Substitutions in a helical minibinder against a streptococcal lyase

The surface that the binder covers is a patch of loops and strands on a Streptococcus protein of the group of lactoylglutathione lyase and related lyases. It is formed mostly by the C-terminal part of the chain shown, which may be one domain of the protein, together with a loop near the N-terminus. The binder has 84 residues in three helices.

Target sequence: MIQSIGQVMLYMDDTKAAMEFWTQKAGFVLLKTEEFPDATSYTIAPSEEADVQFVLHNKDWVAKMNPGMNLGIPSILMSSKDIHATQAQFIEKGIAANPVVEMAGMLTFNFPDNEGNYFAVRQID

Starting binder sequence: SPRKEEIVEDFAETVSQMVEEASEYFEERGDEEKVEFFRSMGESQLESFEQIAKYGDISDERLLRIAKNYIDYFLLEAQLSMQQ

This is the structural model for those sequences.
């Protein structure tokens, strides 16, 4: 039986810049740095206690090892207990976050990372 | 650089066209919230892209990939909104 989703791999052109975006602007913490001869990978999460982690891998490095692998960024919906404060903080940090909108009773907004990949956030209790 | 200026100009033209098309679609349907949403997204994308192009330590190739990501997302949001 699968117990949980543990990690989501994000394939980035620049993993250091991505790690800096998430930790310096989006409030994530750096959990692990992995050095390889031709690349550096980073594991990040909203907190050290988070159930799910992002692993940032260099796109070109992975493509060389696995030609034809799907390297697209998946659609990811994250959660915030205070979506208005989160959106305002993202704007203050220079993230091009879109306005909070309501759909079917759910508040949400989306924003691009440092490479223009969009992520979404929803309000939770 | 002249090449990055050309990339920014092409991106701005594309965003302007996408905003115009989305705005016309939702304006005809009386959906002012969607009109303002897509205008806001286009403005934010252009402002962000101009900053990246001007101050970013980024290659022309990587800058073009960011432009593509912005355009793809705008189109996806527009398509999803039009299905409702």
């Amino acid at each position: 039986m699968i117990q949980s989703i543990g990690q989501v791999m994000l394939y980035m052109d620049d993993t250091k810049a991505a790690m800096e975006f998430w930790t310096q602007k989006a409030g994530f913490v750096l959990l692990k740095t992995e050095e390889f001869p031709d690349a550096t990978s980073y594991t990040i999460a909203p907190s050290e206690e988070a159930d799910v982690q992002f692993v940032l891998h260099n796109k070109d490095w992975v493509a060389k090892m696995n030609p034809g692998m799907n390297l697209g960024i998946p659609s990811i919906l994250m959660s915030s207990k205070d979506i208005h404060a989160t959106q305002a903080q993202f704007i203050e940090k220079g993230i091009a976050a879109n306005p909070v909108v309501e759909m079917a009773g759910m508040l949400t907004f989306n924003f691009p990372d440092n490479e223009g990949n969009y992520f979404a956030v929803r309000q939770i209790d | 650089s002249p090449r990055k200026e050309e990339i920014v100009e092409d991106f701005a033209e594309t965003v302007s066209q996408m905003v115009e098309e989305a705005s016309e679609y939702f304006e005809e349907r009386g959906d002012e919230e969607k009109v303002e949403f897509f205008r806001s997204m286009g403005e934010s994308q252009l402002e962000s892209f101009e900053q990246i192009a001007k101050y970013g330590d980024i290659s022309d190739e990587r800058l073009l990939r960011i432009a593509k990501n912005y355009i793809d997302y705008f189109l996806l949001e527009a398509q999803l909104s039009m299905q409702q």

All structures here are computed, and every statement about binding rests on scoring those predicted interfaces, with nothing measured. Each design is made from the running best and compared with it. Substitutions always refer to the binder.

(1) The first design carries S44V in helix 2. The starting binder has no reliably placed complex, so no contacts can be assigned to S44. The variant is predicted to bind more tightly and becomes the running best. The binder now takes a defined position, with V44 resting against target A96. Valine replaces a hydroxyl with a compact nonpolar branch, which probably suits the methyl group of the alanine and gives helix 2 a foothold on this loop.

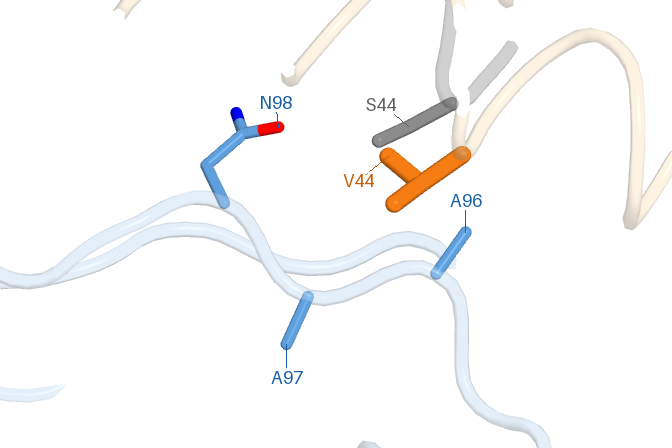
S44V beside target A96, A97 and N98, with the old side chain in gray, the new one in orange and target residues in blue. In every panel, a dashed line is a polar contact in that particular model; the text goes by what most predictions agree on, which may be fewer bonds.

(2) F37V alters an earlier position in helix 2, where the phenylalanine lies across target N98, P99 and V101. Predicted affinity is lower, and F37 is kept. The valine variant cannot be placed on the target with any certainty. An aromatic ring offers a broad face to proline and valine side chains, and a valine is probably too short to span the same three residues.

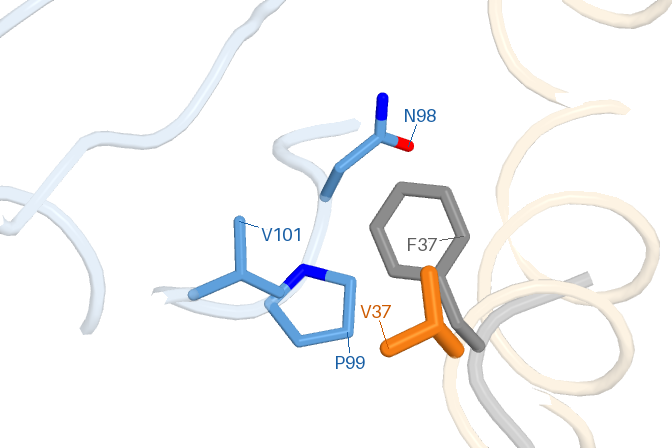
F37V with target N98, P99 and V101.

(3) D10E lengthens an acidic side chain in helix 1, at a position that makes no consistent contact with the target. The score is essentially unchanged, and the substitution is not adopted. E10 also stays clear of the target. A change that preserves charge away from the interface would be expected to matter little.

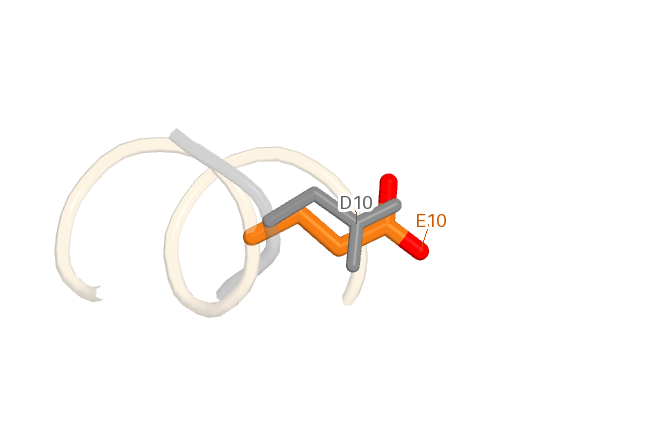
D10E, with no target residue near enough to be drawn.

(4) This design combines F37Y and V44W in helix 2 with R65H and E77L in helix 3. In the running best, F37 covers target N98, P99 and V101, V44 meets target A96, R65 forms a salt bridge with target D13, and E77 grazes target N110. The combination is far inferior by the score and is discarded. No dependable pose emerges. Tryptophan may be too large for the place that valine occupies, and histidine, being shorter than arginine and mostly neutral, is a poor partner for an aspartate. Neither explanation can be separated from the effects of the other substitutions.

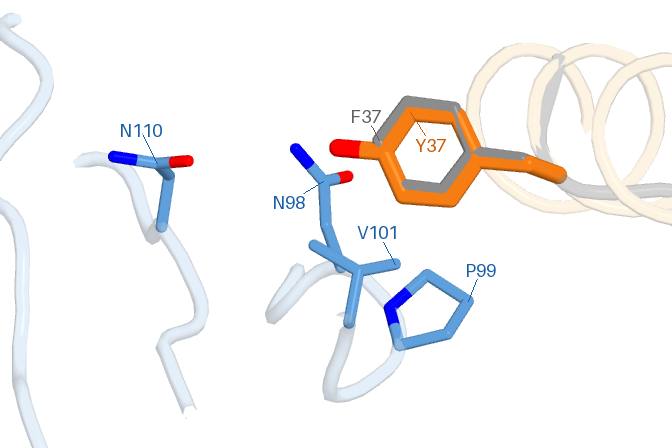
F37Y overlaid on the earlier design's pose, with target N98, P99, V101 and N110.

(5) D10E returns together with Q51K in helix 2 and with Y73H and Q79E in helix 3. Of the original residues only Y73 engages the target consistently, hydrogen bonding to N110 and lying against both N110 and Y118. This design is predicted to bind much more tightly, and all four substitutions pass into the running best. H73 keeps the packing against target N110 and Y118 but directs its hydrogen bond to target N98. Binder E77, which only grazed target N110, now hydrogen bonds to it. E10, K51 and E79 make no lasting contact. The smaller imidazole may allow a better arrangement of polar groups around the two asparagines. Y73H is not tested alone, however, and although D10E had little effect by itself, the new charges at 51 and 79 could contribute indirectly.

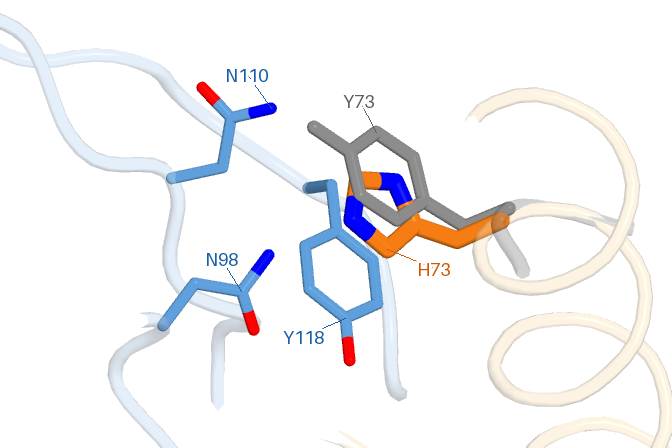
Y73H with target N98, N110 and Y118.

(6) R62N shortens a helix 3 side chain that lies along target D13 and hydrogen bonds to its backbone. Predicted affinity falls sharply, so R62 stays. The model no longer settles on a position for the binder. Asparagine can donate hydrogen bonds, but it probably lacks the reach to do so here. It also removes a positive charge near the acidic target residues D13, D14 and D60.

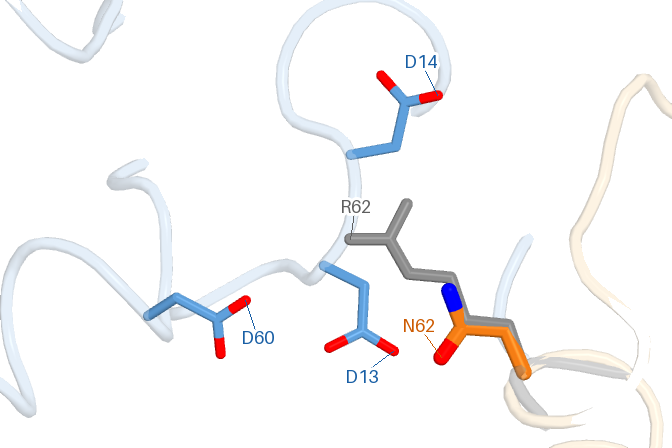
R62N overlaid on the earlier design's pose, with target D13, D14 and D60.

(7) The next design contains V44N and I52L in helix 2 and I66V and E77D in helix 3. Beforehand, V44 rests on target A96, I52 brushes target N114, I66 sits against target E115, and E77 hydrogen bonds to target N110. The variant is inferior by the score, and the running best is unchanged. N44 still meets target A96 and adds a hydrogen bond to the backbone of A97, while L52 and V66 keep the contacts of their predecessors. D77, however, only grazes target N110, and binder H73 loses both its hydrogen bond to target N98 and its packing against N110. Shortening the acid at 77 may loosen this polar cluster, although no one substitution is isolated. An added hydrogen bond in one place does not ensure a better interface overall.

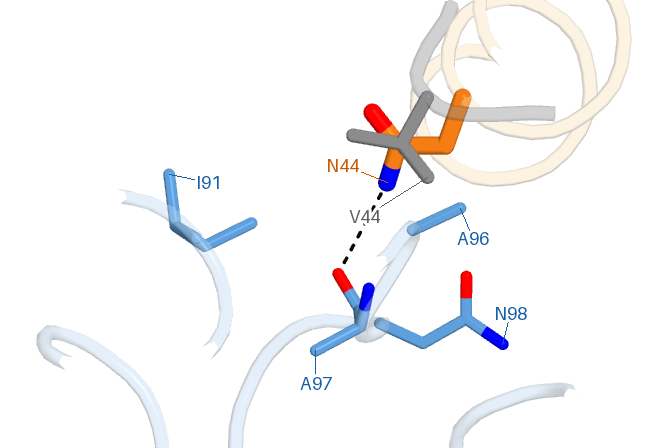
V44N with target I91, A96, A97 and N98.

(8) S48M places a long, flexible side chain one helical turn beyond V44, where the serine makes only glancing contact with target G94 and A96. The design is predicted to bind much more weakly and is set aside. Its placement on the target is uncertain. Helix 2 probably passes too close to the loop here to admit methionine, so a slight contact need not indicate spare room.

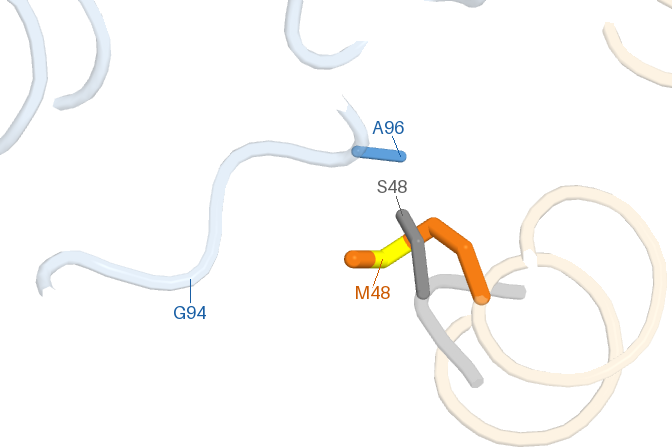
S48M with target G94 and A96.

(9) I52L is now examined alone, at the helix 2 position that just reaches target N114. Predicted affinity is lower, and isoleucine is retained. L52 has no persistent contact with the target. So marginal a loss hardly explains the result, especially as leucine kept that contact in design 7. The different branching might instead affect packing within the binder. This substitution could also account for part of the decline in design 7.

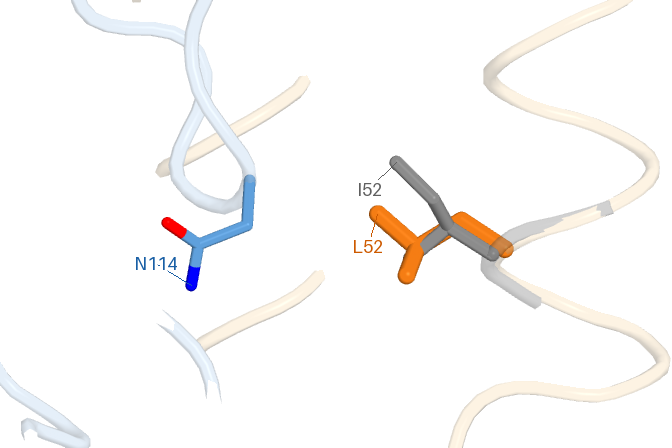
I52L with target N114.

(10) M41I introduces a branched side chain in helix 2, where methionine packs against target N98. The two designs score about equally, and M41 remains in the running best. I41 also meets target N98, although binder F37 loses its own contact with that residue. Either nonpolar side chain appears adequate at 41, and the contact between F37 and N98 seems dispensable in this setting.

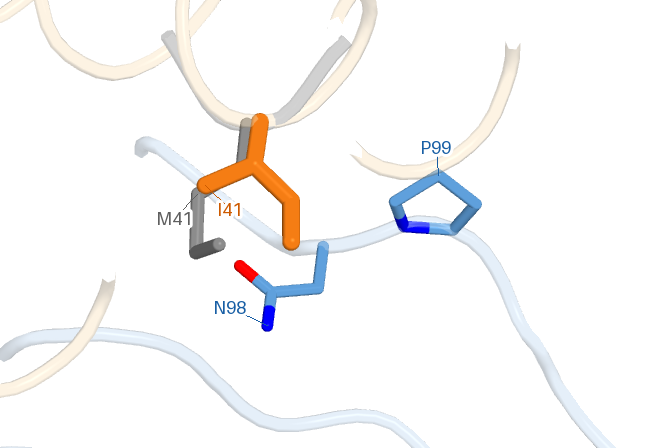
M41I with target N98 and P99.

(11) R62Y puts an aromatic ring in place of the arginine that runs along target D13 and bonds to its backbone. By the score this design is greatly inferior, and it is not carried forward. No well-defined complex is obtained. Together with R62N, the result suggests that neither hydrogen bonding capacity nor bulk is sufficient. The position probably needs the flexible reach of arginine, its positive charge, or both.

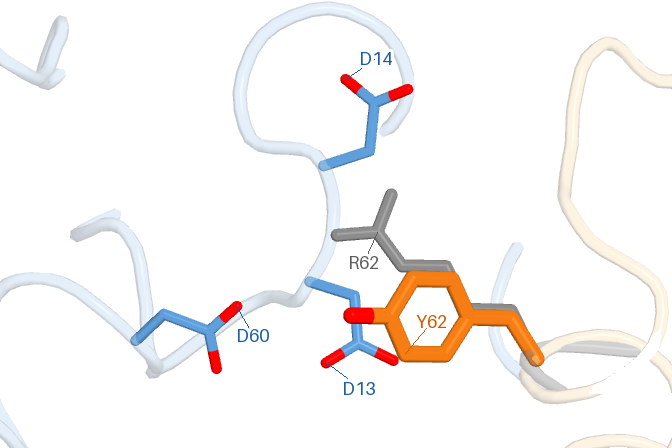
R62Y overlaid on the earlier design's pose, with target D13, D14 and D60.

(12) V44H and Q45W in helix 2 are combined with R62D and E77T in helix 3. The original residues supply, respectively, packing on target A96, a hydrogen bond to target Y118, the contacts with target D13, and a hydrogen bond to target N110. Much weaker binding is predicted, and the running best stands. The binder has no reliable position in this model. R62D brings a negative charge toward an acidic loop and, given the two earlier replacements of R62, could be enough to explain the decline. The costs of the other three substitutions cannot be read from this design.

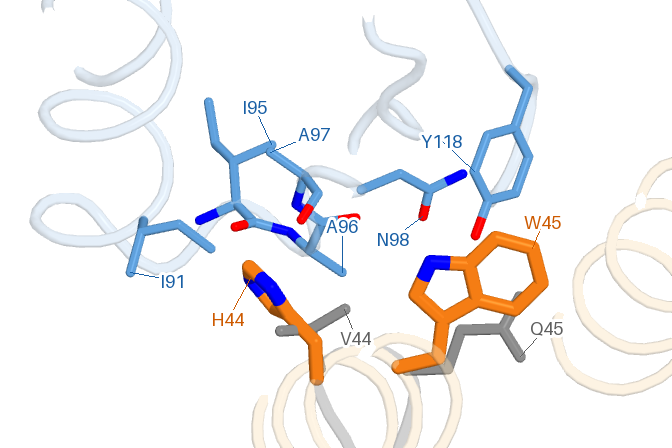
V44H and Q45W overlaid on the earlier design's pose, with target I91, I95, A96, A97, N98 and Y118.

(13) N69T changes a helix 3 residue that hydrogen bonds to the backbone of target E115 and lies against target G116. Predicted affinity is far lower, so the asparagine is kept. The variant does not dock in any trustworthy way. Glycine leaves the target's main chain accessible, and an asparagine amide is well suited to bonding with such a surface. The hydroxyl of threonine sits closer to its own helix and probably cannot make the same bond.

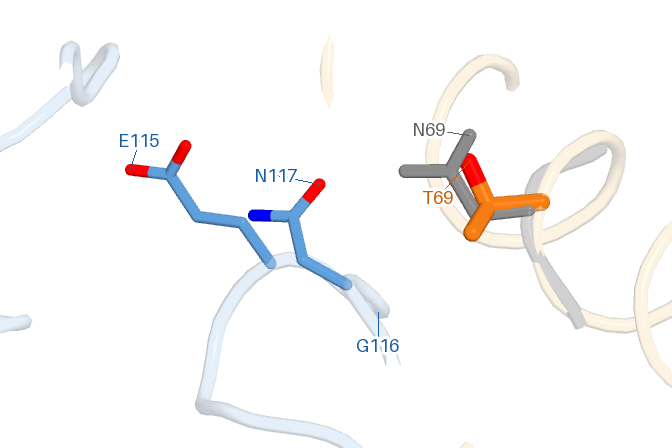
N69T overlaid on the earlier design's pose, with target E115, G116 and N117.

(14) This design brings together F37Y and Q45L in helix 2 and R65L and Y70N in helix 3. In the running best, F37 spans target N98, P99 and V101, Q45 hydrogen bonds to target Y118, R65 pairs with target D13, and Y70 covers target P112, G116 and Y118. The variant scores as markedly inferior and is dropped. Its pose is unresolved. Leucine side chains can make neither the hydrogen bond nor the salt bridge, and asparagine offers much less packing surface than tyrosine. Any of these losses could matter. F37Y appears only in combinations, so its own effect is unknown.

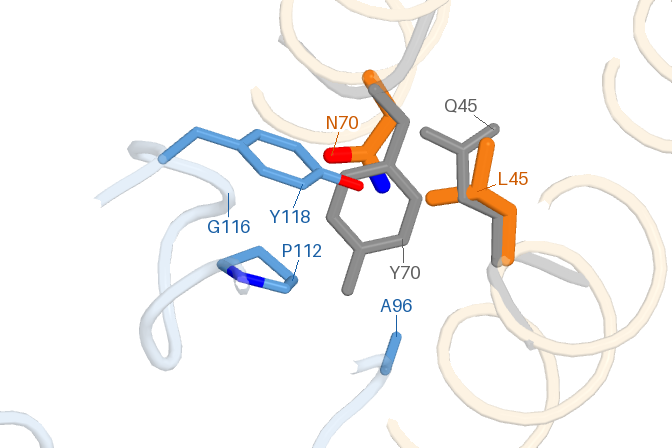
Y70N and Q45L overlaid on the earlier design's pose, with target A96, P112, G116 and Y118.

(15) V44Y and S48Y in helix 2 accompany N69S and H73Q in helix 3. V44 and S48 face target A96, with S48 also skimming G94. N69 contacts target E115 and G116, and H73 bonds to target N98 while packing on N110 and Y118. The design is predicted to bind far more weakly, and none of its substitutions is kept. No credible placement is found. Two tyrosines probably crowd the loop where methionine at 48 was already unfavorable, and serine may be too short for the backbone bond from 69. The individual contributions, including that of H73Q, remain open.

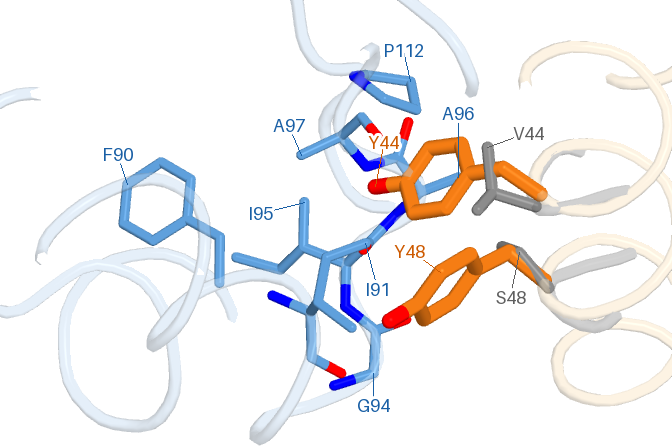
V44Y and S48Y overlaid on the earlier design's pose, with target F90, I91, G94, I95, A96, A97 and P112.

(16) N69L exchanges the asparagine that meets target G116 and the backbone of E115 for a nonpolar residue of similar shape. There is a large drop in predicted affinity, and N69 is retained. The complex is again poorly determined. Leucine approximates the outline of asparagine but has no side-chain donor or acceptor. Taken with N69T, this suggests that the position requires a polar group held at the proper distance.

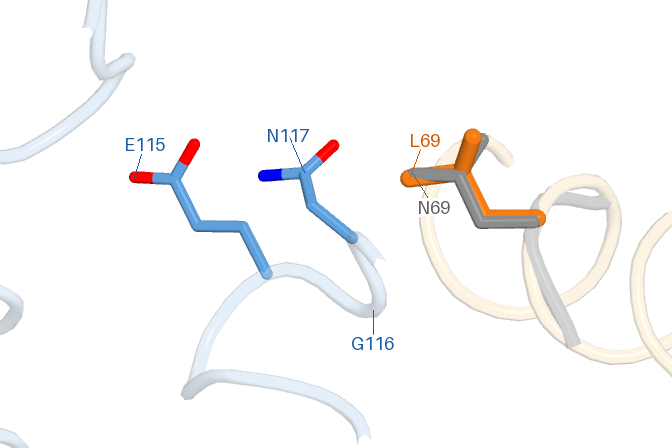
N69L overlaid on the earlier design's pose, with target E115, G116 and N117.

The best design overall is design 5, which differs from the start by D10E, S44V, Q51K, Y73H and Q79E. It is far superior to the starting binder by the score, and its interface is modelled with confidence.

Final binder sequence: SPRKEEIVEEFAETVSQMVEEASEYFEERGDEEKVEFFRSMGEVQLESFEKIAKYGDISDERLLRIAKNYIDHFLLEAELSMQQ

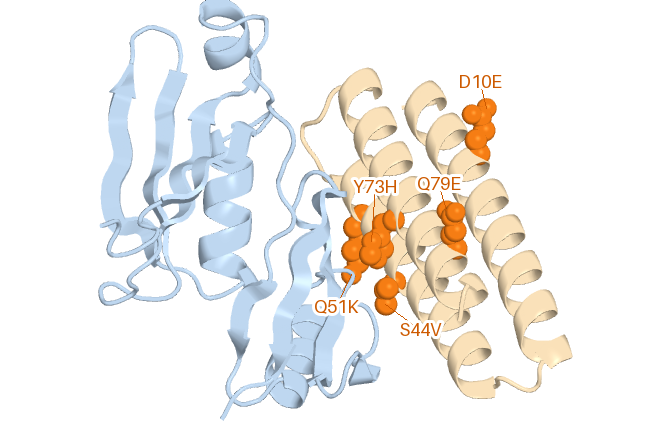
The whole final complex, with the target in pale blue, the binder in pale orange and the side chains that differ from the start as orange spheres.

The predictions favor a binder whose helix 2 fits closely along the target loop from G94 to P99. This calls for a broad ring at binder position 37, over target P99 and V101, a compact nonpolar residue such as valine at 44, against target A96, and a small residue at 48. Methionine and isoleucine serve about equally at 41, and isoleucine is preferred to leucine at 52 for reasons the contacts leave unclear. Binder S40 adds packing on target P99, and Q45 a hydrogen bond to target Y118.

On helix 3, the clearest predicted preferences are arginine at 62, beside target D13, and asparagine at 69, against the backbone of target E115. The best model also has binder R65 in a salt bridge with target D13, I66 on target E115, Y70 over target P112, G116 and Y118, and H73 and E77 bonded to target N98 and N110, respectively. These five positions are varied only in combinations, so their separate importance is less certain. The predictions argue against shrinking F37, adding bulk at 48, or replacing R62 and N69 with side chains that lack their reach and polar groups.